Mutating a nanobody against an APCDD1 domain-containing protein

The surface that this nanobody covers on its target, an APCDD1 domain-containing protein, combines strands bearing hydrophobic side chains with loops rich in proline and glycine, and charged residues are scattered among them. All structures here are computed, and every verdict on binding is a prediction drawn from them, not a measurement.

Target sequence: MSLRLPMNLLFACIALPAHADTTVTAIQGTWVTTILESPTPGGGPPAYVRQTTSFDKEQQTLTVEAFSDPSGTQPLFRYDSFGPFTDIGPWEAVPRARALDLENDSSVVTIFVDAPDLWRAISLANCDLTVGVGIDITDCVNGPPFAVTDCIDMDIVLVDLEGTRLRYGGGENVNRCITRPTEVSETAFFKVE

Starting nanobody, numbered sequentially along the chain: QVQLVESGGGSAQPGGSLRLSCAVSGSISNLIYVGWFRQAPGKQRELVARIYANIDATNYADSVKGRFTISRDNGWNTVYLQSNSLKPEDSAVYYCNVLRWKWREILARNYWGQGTQVTVSS

The two are predicted to dock like this:
Amino acid sequence: MSLRLPMNLLFACIALPAHADTTVTAIQGTWVTTILESPTPGGGPPAYVRQTTSFDKEQQTLTVEAFSDPSGTQPLFRYDSFGPFTDIGPWEAVPRARALDLENDSSVVTIFVDAPDLWRAISLANCDLTVGVGIDITDCVNGPPFAVTDCIDMDIVLVDLEGTRLRYGGGENVNRCITRPTEVSETAFFKVE
Amino acid sequence: QVQLVESGGGSAQPGGSLRLSCAVSGSISNLIYVGWFRQAPGKQRELVARIYANIDATNYADSVKGRFTISRDNGWNTVYLQSNSLKPEDSAVYYCNVLRWKWREILARNYWGQGTQVTVSS
Repeated sequence: MSLRLPMNLLFACIALPAHADTTVTAIQGTWVTTILESPTPGGGPPAYVRQTTSFDKEQQTLTVEAFSDPSGTQPLFRYDSFGPFTDIGPWEAVPRARALDLENDSSVVTIFVDAPDLWRAISLANCDLTVGVGIDITDCVNGPPFAVTDCIDMDIVLVDLEGTRLRYGGGENVNRCITRPTEVSETAFFKVE
Repeated sequence: QVQLVESGGGSAQPGGSLRLSCAVSGSISNLIYVGWFRQAPGKQRELVARIYANIDATNYADSVKGRFTISRDNGWNTVYLQSNSLKPEDSAVYYCNVLRWKWREILARNYWGQGTQVTVSS
């Protein structure tokens, strides 16, 4: 004799489990941060950054928009990456989180201002950057913050119980080619309607 | 998590020297720079010196150039500030600082020590 949920309970209940694990279905769609202030490497005025990530089936994208103003109207540069992801499954080190392996088939930077010192400080000095022209940086970037090593990016994702906030891995486990994060980032992405 | 512990502060006579040390523990990957800032009573925190990790460049505040020297060990586990020809105007709390890139973000985060007092008698 098997236990079955009654049909009318499926129509009467719009409840998520209180402790439901993050699923591949839950991460699908587009997620965006607020504009966040970041110190710049040169110690000058801060940058203001908005990030957008998307999951569509087994593909993922990341867009990073950097601005010189807190209202996000004066762009400095934009980073766009995309590629496949592999669902690894639940991650024991972080409750409810899901481990993903991410790959980038493309990593493109577009600059909007002529700021050679800034491009050098974010490891783009060897890239032939032209204002307004997207350049794949995979073969010319040489250092952080762009992790364009020839490796799989071992990360995690956590979606809140309401399905409205997504967080990636964070913390001090920083070489994601070797080590998966054991905590989530304080930065939240919010679901886009 | 990065932890920073300063030592070597204290009192000095004008024209004297102090060597400040900062022990850096925890993960140091994605490092942008390590450095020293200072804050005197009633003033804003200001840069003293910093060393960049990936471009091997060094910056000094104009007020300390030629008198202060920042250095580090090969592993970035210790950062030093050799402070020579001290003046009363150098009296402040000196803070060790690390700037790093955050995970999966083109965002940076500062880490600060608790500070060490330097007092140069007038």

At the start, the binder's third variable loop, CDR3, supplies most of the contacts, with help from CDR1 and CDR2. Each design mutates the best binder so far, the incumbent, and is compared with it.

What happens if CDR3 takes Arg104Leu and Glu105Asn? Result: predicted binding is far weaker. The binder's Arg104 forms a salt bridge with target Asp153, and its Glu105 hydrogen-bonds to target Ser185 and Thr187. With both charges removed, the binder cannot be placed reliably, and neither mutation can be blamed alone.

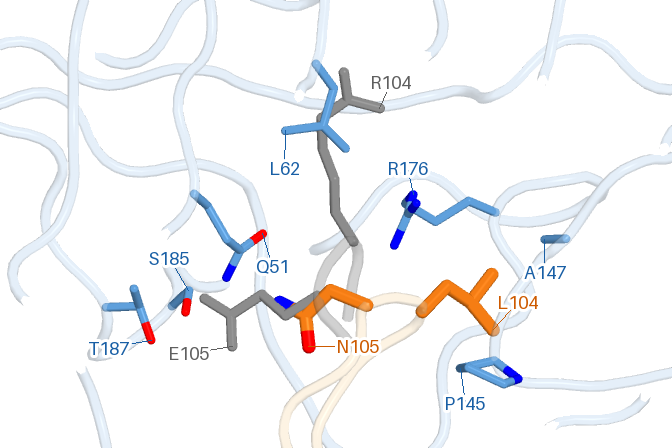
Arg104Leu and Glu105Asn, with old side chains gray, new ones orange, and target residues including Arg176, Ser185 and Thr187 blue. The close-ups each come from a single predicted structure, whose polar contacts are dashed; the discussion ignores those that don't recur across predictions.

How does Arg104Ala fare with Tyr33Asn in CDR1 and Tyr52Trp in CDR2? Result: the modelled interface deteriorates. Both original tyrosines touch target Pro41, Tyr33 only faintly, and alanine cannot keep the arginine's salt bridge. The new binding geometry is too uncertain to show which change matters.

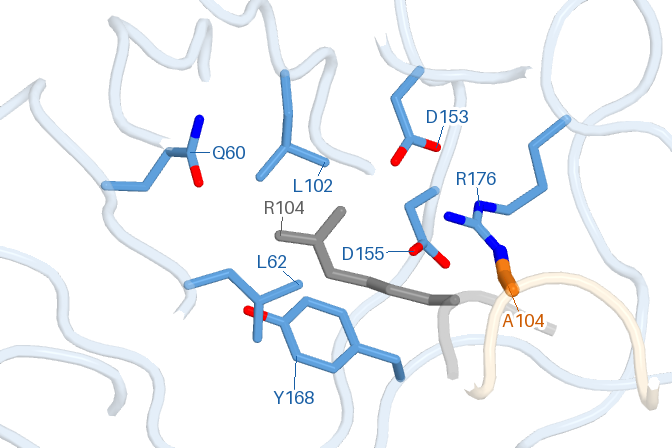
Arg104Ala beside target Gln60, Asp153 and Tyr168.

What about Leu107His in CDR3? Result: it is predicted to impair binding severely. The leucine rests against target strand residues Leu36 and Val49. No dependable arrangement emerges for histidine, whose polar ring probably suits this greasy patch poorly.

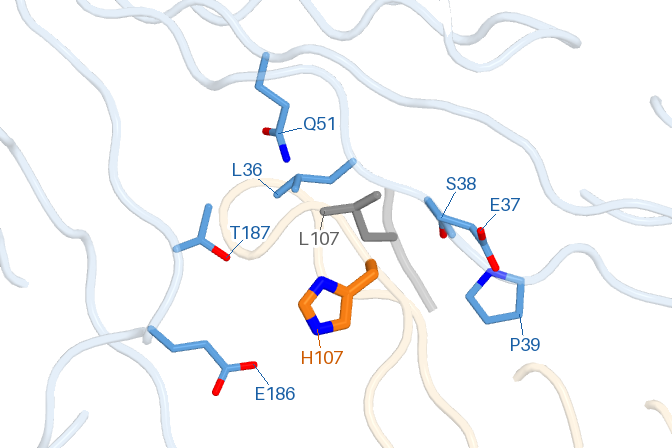
Leu107His near target Leu36, Ser38 and Pro39.

Where do two CDR3 serines, Arg100Ser and Ala108Ser, lead? Result: predicted binding is much weaker. The binder's Arg100 pairs with target Glu172, while its Ala108 lies against target Pro39 and makes a backbone hydrogen bond to target Ser38. Losing the charge pair is a plausible cause, but the mutations come together and the complex is poorly defined.

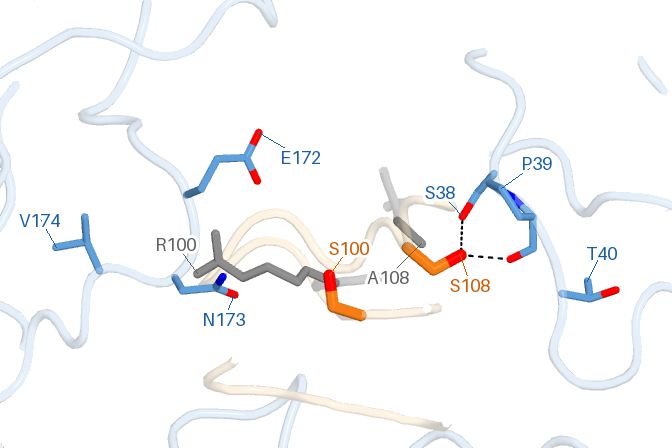
Arg100Ser and Ala108Ser with target Ser38, Pro39 and Glu172.

What follows from Ile28Leu in CDR1 and Asn110His in CDR3? Result: the modelled interface improves, and this design becomes the incumbent. Position 28 has no lasting target contact before or after, but histidine settles against target Pro39, which asparagine only grazes. Elsewhere, binder Asn30 gains contact with target Pro144, while a few other contacts lapse. Ring packing against proline may explain the gain, though neither mutation is isolated here.

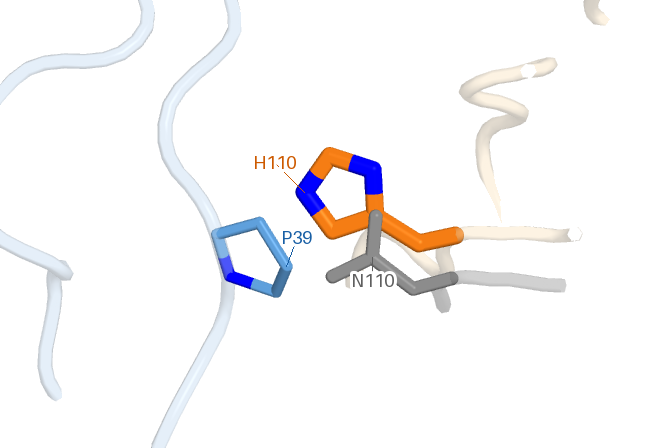
Asn110His next to target Pro39.

What does a charge reversal, Arg104Glu, do? Result: predicted binding weakens sharply. In this incumbent the arginine lightly touches target residues including Asp153 and Asp155, and glutamate reaches neither. Repulsion from these acids is a reasonable inference.

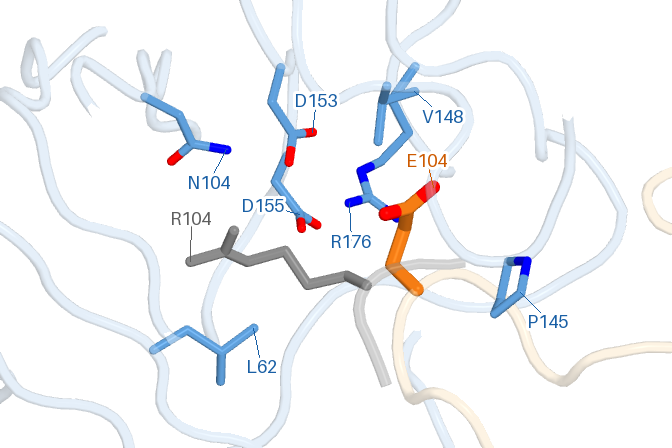
Arg104Glu among target Asp153, Asp155 and Arg176.

How do the conservative mutations Tyr52Trp and Arg109Lys compare? Result: together they are predicted to impair binding. Tryptophan spreads across target Pro41, Gly42 and Ala121 but gives up tyrosine's hydrogen bond to the Pro41 backbone. In CDR3, lysine keeps the charge yet loses the salt bridge to target Glu186. Either loss could matter.

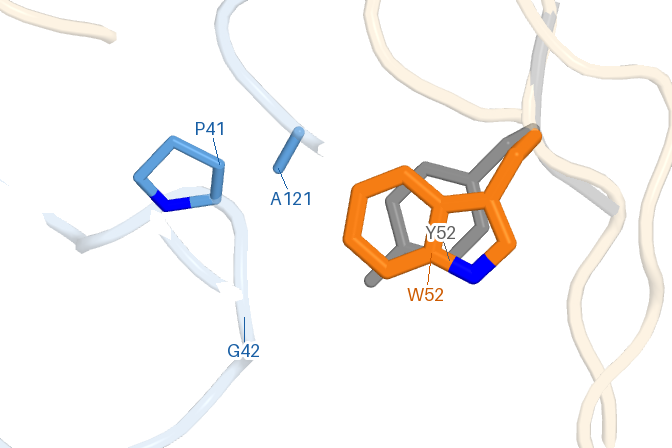
Tyr52Trp with target Pro41, Gly42 and Ala121.

What if Arg50His in CDR2 joins Leu99Lys and Ile106Leu in CDR3? Result: the modelled interface deteriorates badly. The binder's Arg50 hydrogen-bonds to the backbone of target Gly42, its Leu99 meets target Pro39, and its Ile106 nestles among target Val64, Tyr79, Pro145 and Phe146. The design disturbs all these sites and finds no convincing placement, so the cause stays open.

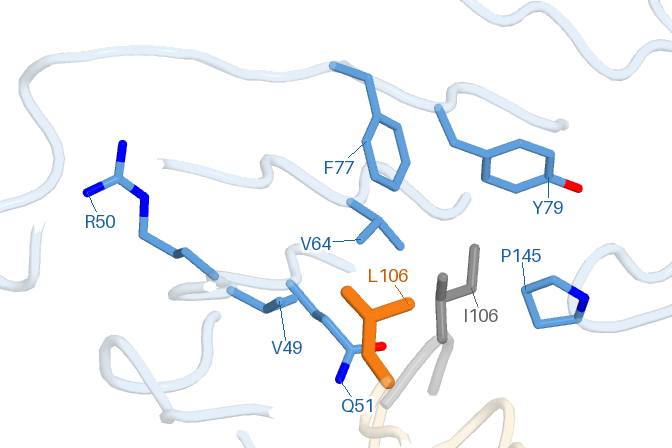
Ile106Leu laid onto the earlier design's pose, near target Val64, Tyr79 and Pro145.

What comes of Asn54Glu in CDR2? Result: predicted binding is weaker. Asparagine brushes target Ser123 and Pro144, whereas glutamate holds no consistent contact. Such faint contacts do little to explain the decline.

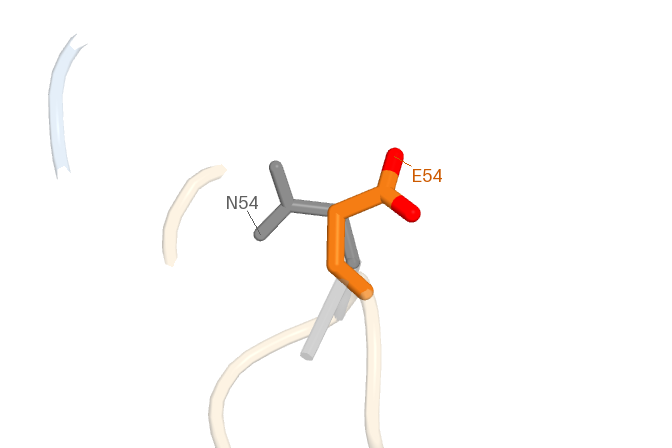
Asn54Glu, with the old binder laid onto the new pose and no target residue close enough to draw.

How about Arg104Gly with the reversion His110Asn? Result: the pair is predicted to impair binding. This time asparagine retains the contact with target Pro39, while glycine keeps only a glancing touch on target Arg176. The missing arginine side chain may be responsible, but the reversion could contribute.

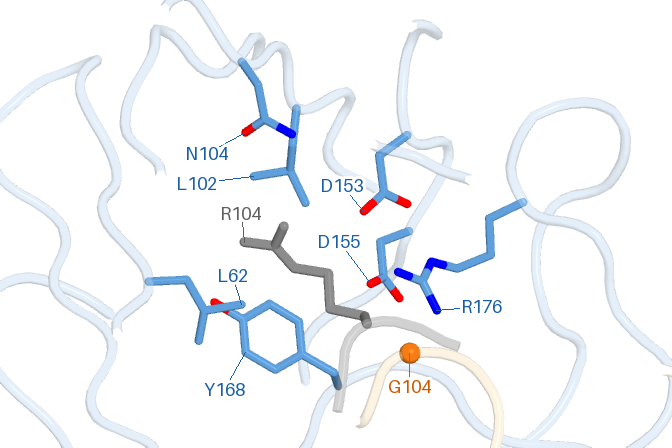
Arg104Gly near target Asp153, Asp155 and Arg176.

What do Arg50Lys and Arg104Tyr bring? Result: predicted binding is far weaker. Lysine loses the hydrogen bond to the backbone of target Gly42. Tyrosine leans on target Ala147 and Arg176 but offers the nearby aspartates no positive charge, so the new packing apparently fails to replace what the two arginines provide.

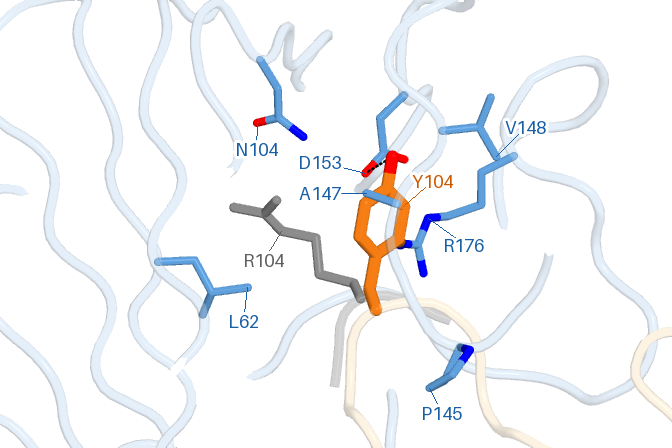
Arg104Tyr beside target Ala147, Asp153 and Arg176.

What is the effect of Ile55Met in CDR2? Result: the modelled interface deteriorates. Isoleucine lies against target Arg120, while methionine finds no stable partner, and binder Tyr52 also loses its packing against target Pro41. A more flexible, uncharged chain may have too little to hold it beside the arginine.

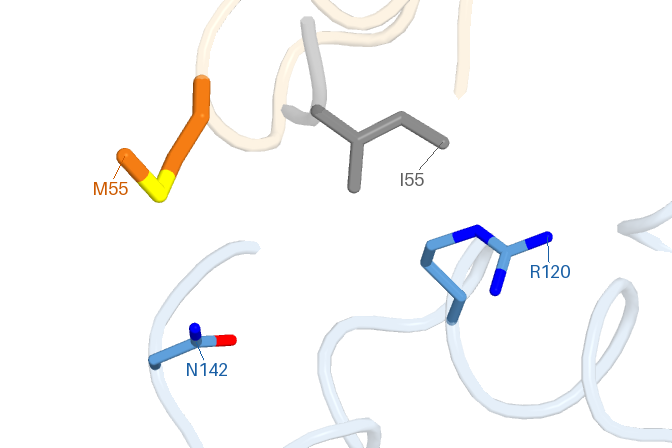
Ile55Met with target Arg120 and Asn142.

What happens when Trp103Glu trades a CDR3 ring for an acid? Result: it is predicted to improve binding and is carried forward. Tryptophan sits against target Ala147 and Arg176. Glutamate instead lies along target Gly171 and Glu172 and hydrogen-bonds to the backbone of target Asn173. A smaller polar side chain seems to suit the exposed backbone of this loop.

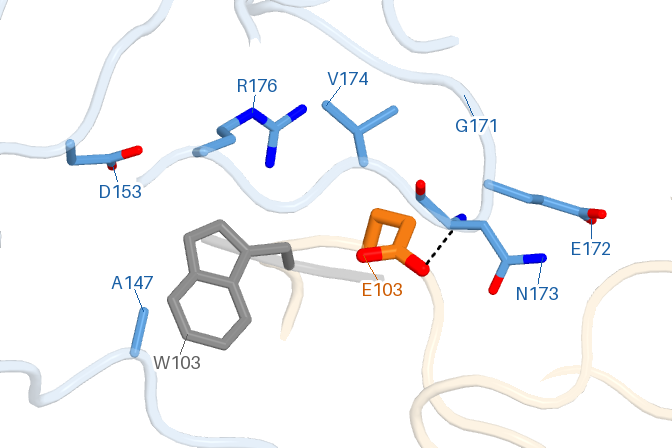
Trp103Glu near target Gly171, Glu172, Asn173 and Arg176.

How does Asn30Gly in CDR1 fare with Leu99Trp and Ile106Tyr? Result: predicted binding is much weaker. The design removes a side chain that meets target Pro144 and enlarges those facing target Pro39 and the hydrophobic patch around target Val64 and Phe146. Without a trustworthy model of the complex, the effects cannot be separated.

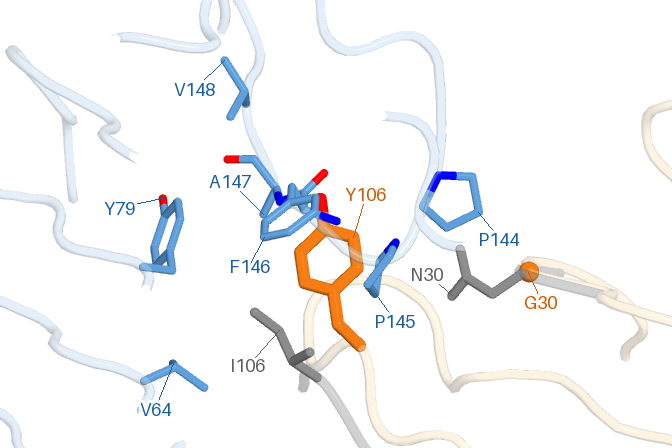
Ile106Tyr and Asn30Gly laid onto the earlier design's pose, with target Val64, Pro144 and Phe146.

What if Leu99Trp and Ile106Tyr come with Ile55Asp? Result: predicted binding is stronger, and all three enter the incumbent. Aspartate turns simple contact with target Arg120 into a salt bridge. Tryptophan extends from target Pro39 across Thr40 and Pro41. Tyrosine keeps target Val64, Pro145 and Phe146, exchanging Phe77 and Tyr79 for Gln51. Meanwhile binder Arg50 and Tyr52 lose their hydrogen bonds to the target backbone, and binder Tyr33 gains one. Charge pairing and broader packing may both help, but no single mutation earns the credit.

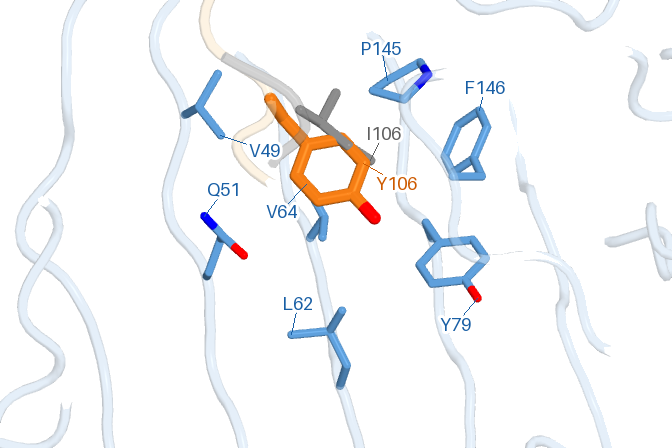
Ile106Tyr among target Gln51, Val64, Pro145 and Phe146.

What does Tyr52Leu do in CDR2? Result: the modelled interface deteriorates greatly. The tyrosine now rests on target Arg120, and so does leucine, so the direct contact does not explain the drop. The cost may be indirect, since binder Asn54 loses its packing against target Asn142, and binder Trp101 its hydrogen bond to the backbone of target Ala121.

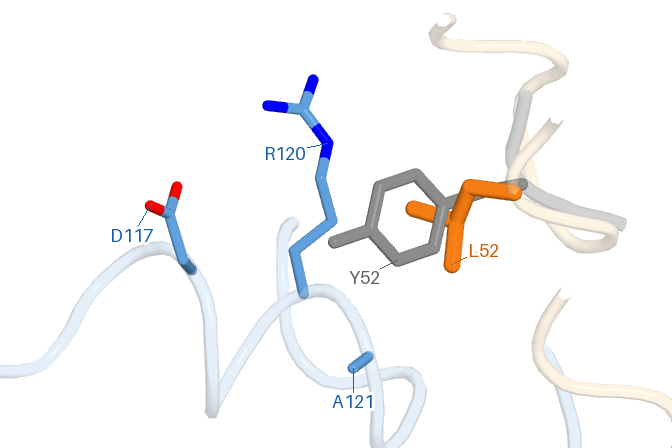
Tyr52Leu beside target Asp117, Arg120 and Ala121.

What about Asn30Gly alone? Result: it is predicted to impair binding. Glycine only skims target Pro144, where asparagine makes firm contact, and neighbouring CDR1 contacts rearrange, perhaps because glycine loosens the loop. This mutation may therefore have contributed to the earlier decline alongside Leu99Trp and Ile106Tyr.

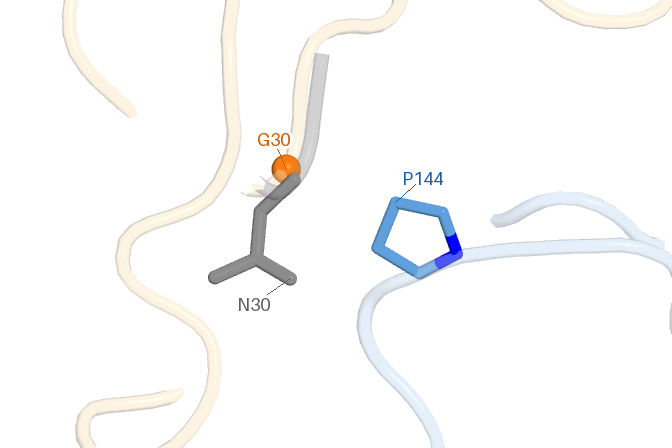
Asn30Gly next to target Pro144.

How does CDR3 respond to Tyr106Arg? Result: predicted binding weakens drastically. Arginine retains target Gln51 and Pro145 but loses Val64 and Phe146, and it comes close to target Arg176. Lost hydrophobic packing and repulsion between like charges are the likely costs.

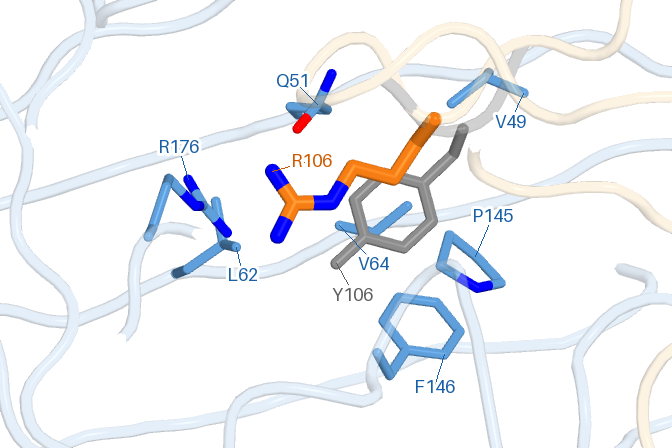
Tyr106Arg with target Val64, Phe146 and Arg176.

The best design overall carries Ile28Leu, Ile55Asp, Leu99Trp, Trp103Glu, Ile106Tyr and Asn110His. Its interface is modelled with confidence, and its predicted binding is far stronger than that of the starting nanobody.

Final sequence: QVQLVESGGGSAQPGGSLRLSCAVSGSLSNLIYVGWFRQAPGKQRELVARIYANDDATNYADSVKGRFTISRDNGWNTVYLQSNSLKPEDSAVYYCNVWRWKEREYLARHYWGQGTQVTVSS

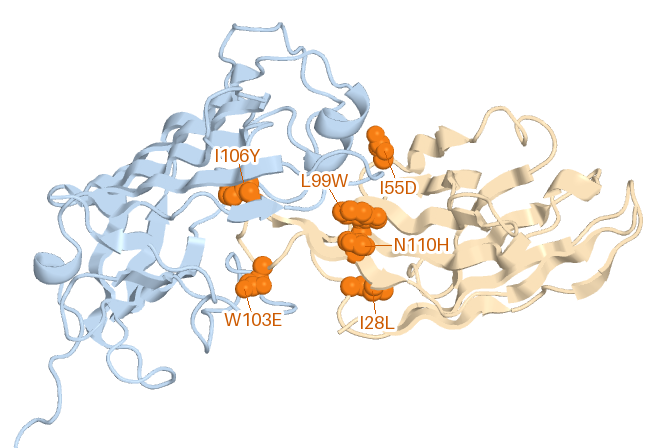
The whole final complex, with the target pale blue, the binder pale orange and the side chains that differ from the start as orange spheres.

So what does this target want from a binder? The predictions favor a CDR3 that covers its prolines and hydrophobic strands. In the best design, the rings of binder Trp99, Trp101 and His110 meet the target loop from Pro39 to Pro41, binder Tyr106 covers target Val64 and Phe146, and binder Leu107 covers target Leu36 and Val49. Of these, Trp99, Tyr106 and His110 arrive only in combinations, so their individual gains remain uncertain.

Around that core, the predictions favor matched charges: binder Asp55 with target Arg120, and binder Arg50, Arg100, Arg104 and Arg109 with target Asp117, Glu172, Asp155 and Glu186, respectively. On the binder they also prefer glutamate to tryptophan at 103, tyrosine to leucine at 52, and asparagine at 30 and 54. They argue against replacing Arg104, since every design that does so loses ground, and against histidine at 107, a positive charge at 106, methionine at 55 and glycine at 30.